Mutating a minibinder against a phage tail tape measure protein

The target is a phage tail tape measure protein from Auritidibacter.

Target sequence: MSVLEKLRGLTLELSADTQRTGESLSAYSHEFNKQRVRINDTLRGSTQRKDQELMATVDDAERQVRQAVLALQRASRVARDYAHNL

Starting binder sequence: DRRRREARREVRILERIIRRLRSNRRIIRSLISTVDEILALVRRSAGSIDPERLRLQLLALRQIKAEIEIALAAVSSAIRRLEAIVEAIRRRS

Computed backbone of the complex, before any changes:
């Protein structure tokens, strides 16, 4: 197997693995939203700082997972394009 | 009671999410290692590659690595935030 064939194979595998990881993370976005709603319902109307910080922390965690999904999607796309241009 | 049962259910769900995120973090770290291996292979082959093509290939691989590192940081941050939530729920119950 030539160096180019090895590079293409490794890069296509990287792209597929990166995409699969992003899909795995995206599947838990629904679970995050359900937990966010449940926690929000439990704390509805609370003015305590700790309760408001808890809700903000849940929102931040969901946002971080979404950012990870987007970054993995971009990486997978660049990897696929790189492999096709070898 | 209902409140205690609901708190235990919430913790179990969050801990499952944390376990999955930790598993994904491990995989993301291995993706970074794979990019480094590809980079090493390209560098070993640099003498037989047109300099401009080599430059473009290294830029693409660095972009791939940078995006995966962004994902690693984001997943790591999400794990820390969820762990804090679980701890806060446990202290209240």
């Amino acid at each position: 197997m030539s160096v180019l064939e090895k590079l293409r194979g490794l890069t296509l595998e990287l792209s597929a693995d990166t995409q699969r990881t992003g899909e795995s993370l995206s599947a838990y976005s629904h679970e995050f939203n359900k937990q966010r709603v449940r926690i929000n319902d439990t704390l509805r109307g609370s003015t305590q700082r700790k309760d408001q910080e808890l809700m903000a922390t849940v929102d931040d965690a969901e946002r971080q997972v979404r950012q990870a999904v987007l970054a993995l999607q971009r990486a997978s796309r660049v990897a696929r394009d790189y492999a096709h241009n070898l | 009671d209902r409140r205690r049962r609901e708190a235990r259910r919430e913790v179990r769900i969050l801990e499952r999410i944390i376990r999955r995120l930790r598993s994904n973090r491990r995989i993301i770290r291995s993706l970074i290692s794979t990019v480094d291996e590809i980079l090493a292979l390209v560098r070993r082959s640099a003498g037989s590659i047109d300099p401009e093509r080599l430059r473009l290939q290294l830029l693409a691989l660095r972009q791939i690595k940078a995006e995966i590192e962004i994902a690693l940081a984001a997943v790591s941050s999400a794990i820390r935030r969820l762990e804090a939530i679980v701890e806060a729920i446990r202290r209240r119950s």

Every complex described here is a computed model, and every binding outcome is a prediction drawn from it rather than a measurement.

1. Q: What does L to Q at position 82, in the binder's second helix, do to the starting design? A: Predicted affinity increases greatly. L82 lies against the target's F32 and A61. Q82 gives up F32, keeps A61 and hydrogen-bonds to target Q35, suggesting that a polar tip suits this site. Binder I13 also shifts from target Q35 to R38, and binder L21 meets target Y28. This candidate becomes the working design.

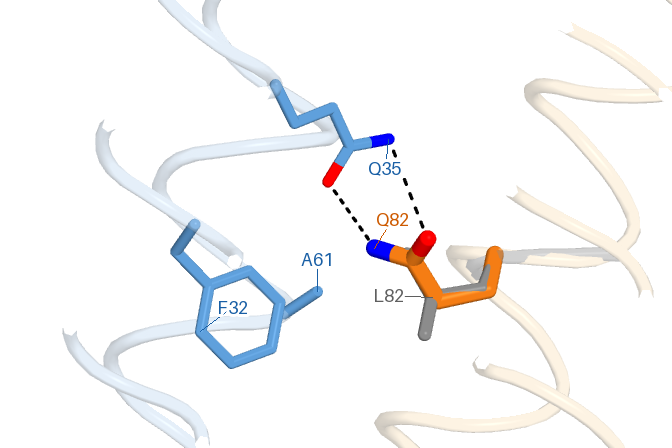
L to Q at position 82 near target F32, Q35 and A61, with the old side chain gray, the new one orange and target residues blue. Dashes in these pictures mark polar contacts in a single prediction; a bond that most other predictions lack is treated as absent in the text.

2. Q: How does I to W at position 64, in the second helix, fare? A: The calculation strongly disfavors it. I64 fits against target V78 and A79, whereas W64 leaves V78 and spreads across T11, L14, A75 and A79. Despite its wider reach, the ring is probably too bulky for this space between the helices. The mutation is dropped.

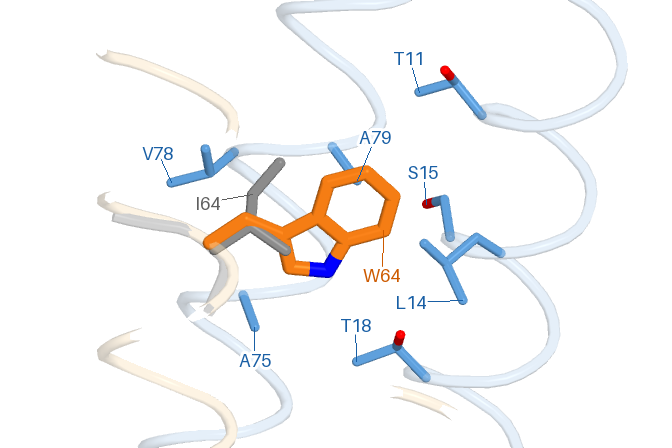
I to W at position 64, with target T11, L14, A75, V78 and A79.

3. Q: What follows from reversing a charge, E to K at position 67? A: Predicted affinity decreases. Both side chains rest against target R74 and A75, but only glutamate forms a salt bridge with R74. Lysine brings a positive charge beside that arginine, and repulsion is a plausible cause. The working design keeps E67.

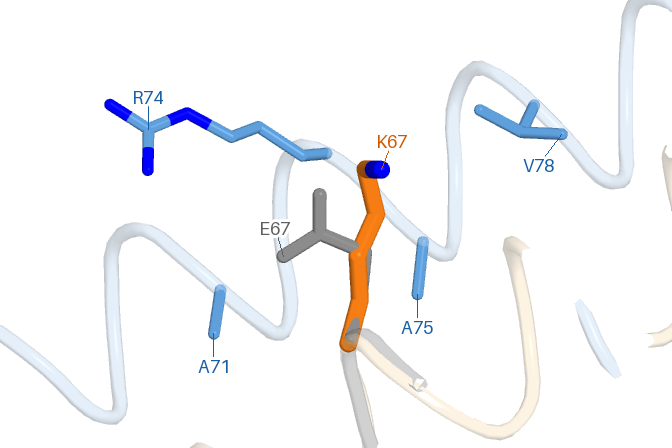
E to K at position 67, with target A71, R74, A75 and V78.

4. Q: What about E to F at position 10, early in the first helix? A: By the model, this candidate is more likely to bind. E10 only grazes target R38 and T42, while F10 settles against Q35, R38 and I39. The ring probably gains by covering the isoleucine and the carbon stems of its polar neighbors. Binder R20 also trades a hydrogen bond to target Y28 for a salt bridge with E31. F10 joins Q82 in the working design.

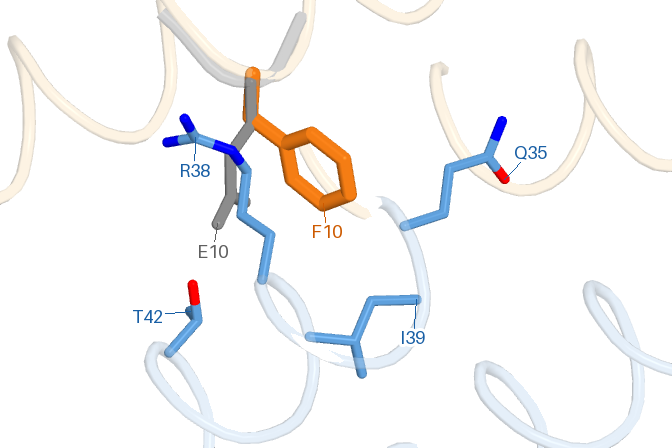
E to F at position 10, with target Q35, R38, I39 and T42.

5. Q: What is the effect of I to E at position 27, midway along the first helix? A: Predicted affinity is about the same. I27 leans on target T21, which E27 hardly reaches, so this hydrophobic contact seems to contribute little. I27 stays.

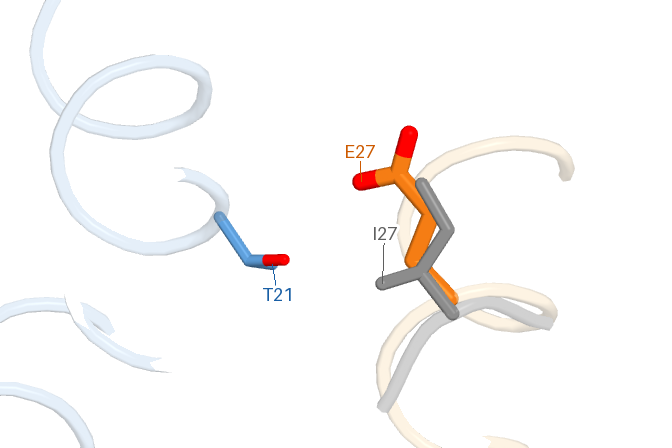
I to E at position 27, with target T21.

6. Q: How does E to K at position 6, near the binder's N terminus, compare? A: The calculation shows no real preference. E6 has no lasting target contact, and K6 merely brushes target D41, apparently too loosely for the opposite charges to help. The mutation is not kept.

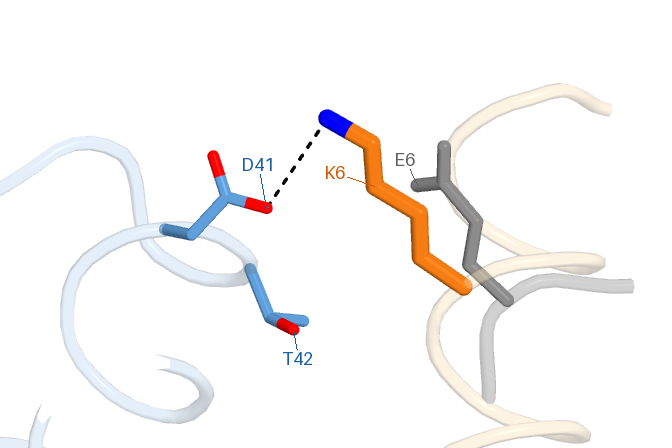
E to K at position 6, with target D41 and T42.

7. Q: What happens with F to D at position 10? A: Predicted affinity is lower. Aspartate forms a salt bridge with target R38 but gives up the ring's contact with Q35 and I39. Binder R20 also loses its bridge to target E31, and binder L21 parts from target Y28. With both acidic residues faring worse than phenylalanine, covering this patch appears to matter more than matching its charge. F10 remains.

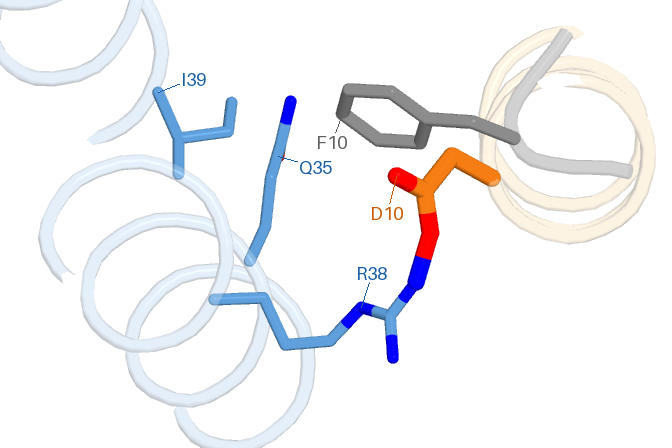
F to D at position 10, with target Q35, R38 and I39.

8. Q: What does I to H at position 17, in the first helix, do? A: It leaves predicted affinity essentially unchanged. Histidine lies against target Y28 and E31 just as isoleucine does, which may explain the tolerance, although binder L21 and N24 lose hydrogen bonds to Y28. The working design retains I17.

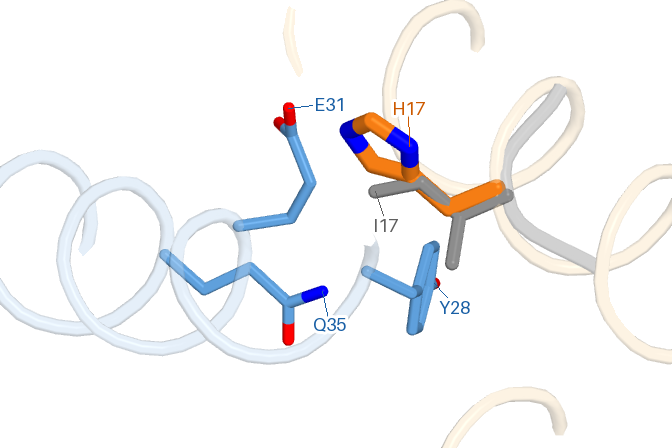
I to H at position 17, with target Y28, E31 and Q35.

9. Q: How does the model treat A to N at position 74, in the second helix? A: The candidate is about as likely to bind as the working design. Both residues contact target Q64 and A68. There seems to be room for the larger amide, but it makes no hydrogen bond of its own to the target. A74 stays.

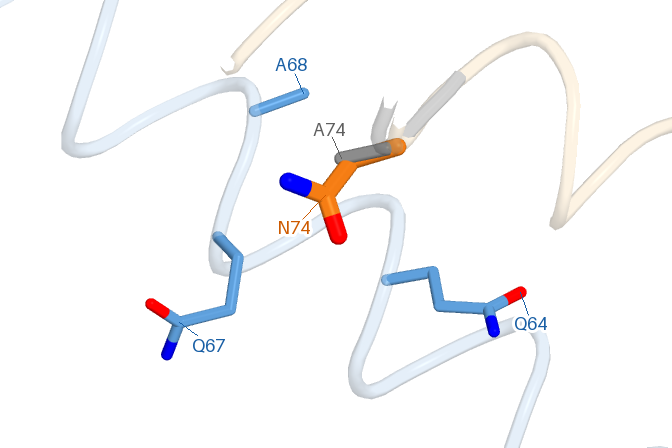
A to N at position 74, with target Q64, Q67 and A68.

10. Q: What comes of S to N at position 45, late in the first helix? A: Predicted affinity holds steady. S45 just skims target V3, and N45 sits against it more fully. A polar amide probably gains little from a valine at the edge of the interface. The candidate is set aside.

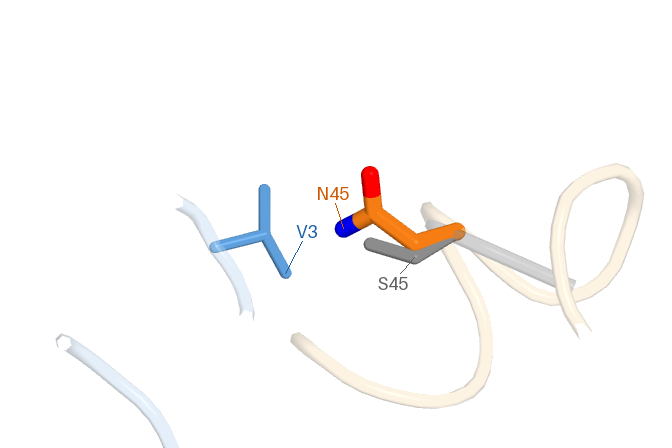
S to N at position 45, with target V3.

11. Q: How does R to H at position 81, in the second helix, turn out? A: The calculation neither favors nor disfavors it. R81 lies along target T57, D60 and A61 and forms a salt bridge with D60. H81 keeps those neighbors without the bridge, suggesting that the charge pair is dispensable. R81 is retained.

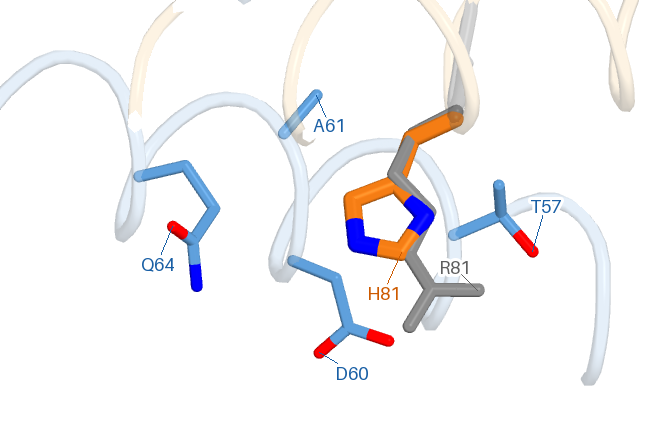
R to H at position 81, with target T57, D60, A61 and Q64.

12. Q: What does Q to P at position 57, early in the second helix, bring? A: Predicted affinity barely moves. Q57 both touches and hydrogen-bonds to target Y82, while P57 keeps only the touch. Proline often disrupts helices, and the contacts do not explain why it is tolerated here. The working design keeps Q57.

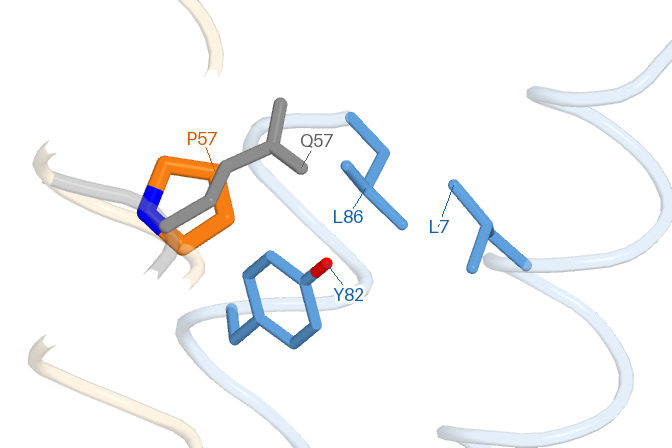
Q to P at position 57, with target L7, Y82 and L86.

13. Q: What is the result of E to V at position 67? A: By the model, binding is about equally likely. Valine loses the salt bridge to target R74 but still contacts R74 and A75, and adds A71. That packing may offset the loss. The comparison suggests that lysine's penalty comes from its positive charge more than from the missing bridge. E67 stays.

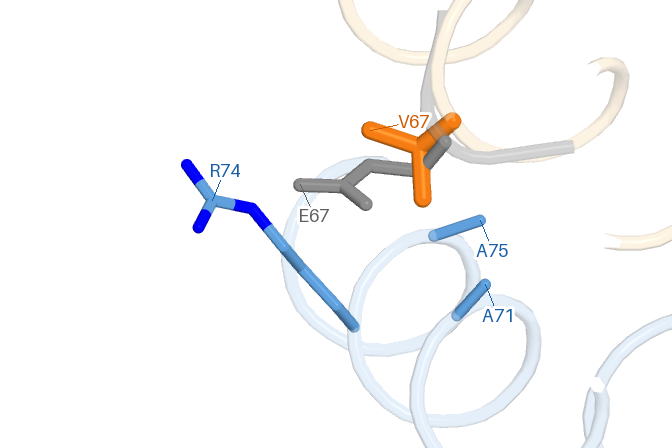
E to V at position 67, with target A71, R74 and A75.

14. Q: How does Q to L at position 57 compare? A: Predicted affinity is much the same. Leucine stays against target Y82, with a backbone hydrogen bond in place of glutamine's side-chain bond. Three quite different residues fare alike here, so the amide seems unnecessary. The mutation is not carried forward.

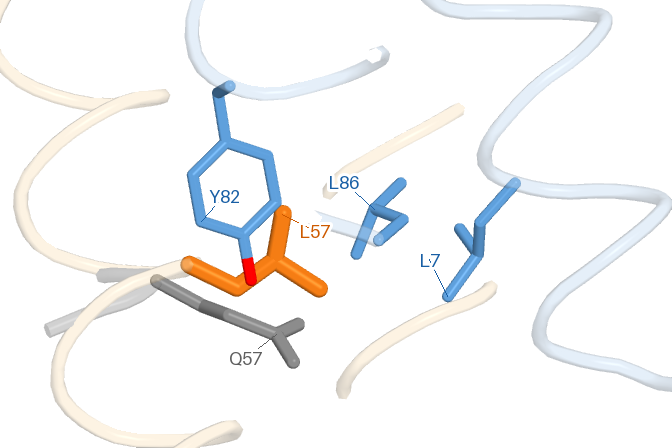
Q to L at position 57, with target L7, Y82 and L86.

15. Q: What follows from L to S at position 14, in the binder's first helix? A: The calculation finds little difference. Binder L14 rests against target Q35, whereas serine hydrogen-bonds to it, and binder R16 gains a salt bridge with target E31. The polar contacts may roughly balance the lost packing. L14 remains.

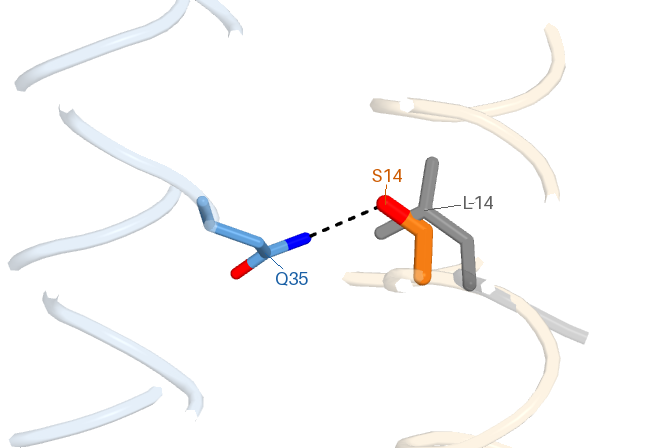
L to S at position 14, with target Q35.

16. Q: What does R to L at position 81 do? A: Predicted affinity stays level. Like histidine, leucine contacts target T57, D60 and A61 without a salt bridge, which again suggests that this position needs no positive charge. The working design is unchanged.

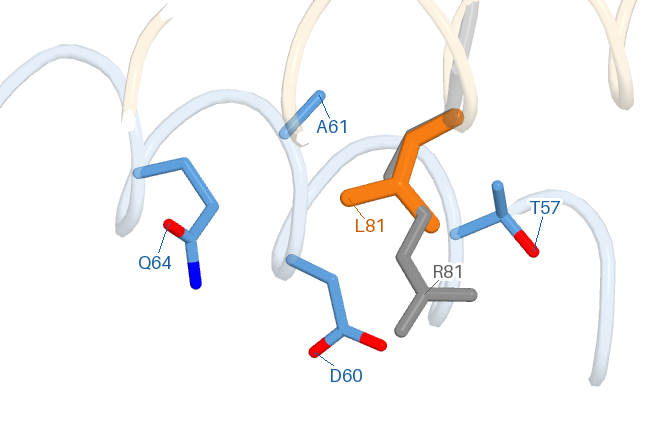
R to L at position 81, with target T57, D60, A61 and Q64.

The best design overall carries L to Q at position 82 and E to F at position 10. Its predicted affinity is far higher than the starting design's, and its interface is modeled with confidence.

Final binder sequence: DRRRREARRFVRILERIIRRLRSNRRIIRSLISTVDEILALVRRSAGSIDPERLRLQLLALRQIKAEIEIALAAVSSAIRRQEAIVEAIRRRS

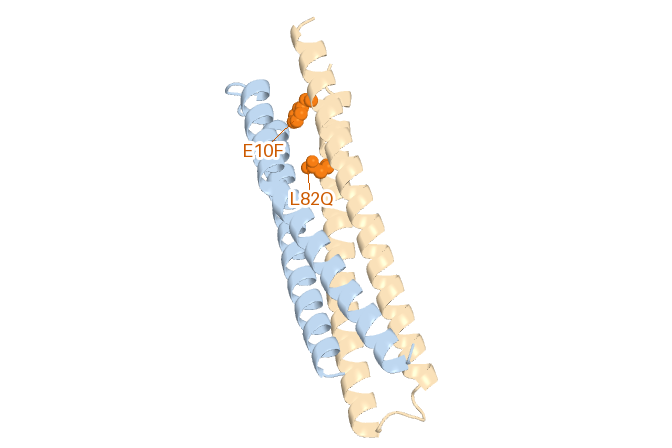
The whole final complex, with the target pale blue, the binder pale orange and the side chains that differ from the start as orange spheres.

Against this target, the predictions favor two long helices with a largely hydrophobic binding face. In the first, binder L31, V35, I38, L41 and V42 cover the target stretch that includes L7, L10 and L14, while binder I17, R20, L21 and N24 gather around target Y28. In the second, binder L61, I64, I68, A71, A78 and I85 follow the target from Y82 back to L54. Most of these positions are never mutated, so their importance is inferred from the modeled contacts alone.

The clearest predicted preferences are for glutamine at binder position 82, hydrogen-bonding to target Q35, and an aromatic ring at position 10, covering target Q35, R38 and I39. Position 64 does far better with compact isoleucine than with tryptophan, and position 67 accepts an acidic or small hydrophobic side chain beside target R74. Positions 6, 14, 17, 27, 45, 57, 74 and 81 tolerate the substitutions tried without clear gain.

The calculation disfavors a bulky ring at 64, a positive charge at 67 and an acid in place of the ring at 10. A salt bridge alone is a poor guide here: position 81 loses one at no predicted cost, while position 10 gains one as predicted affinity falls.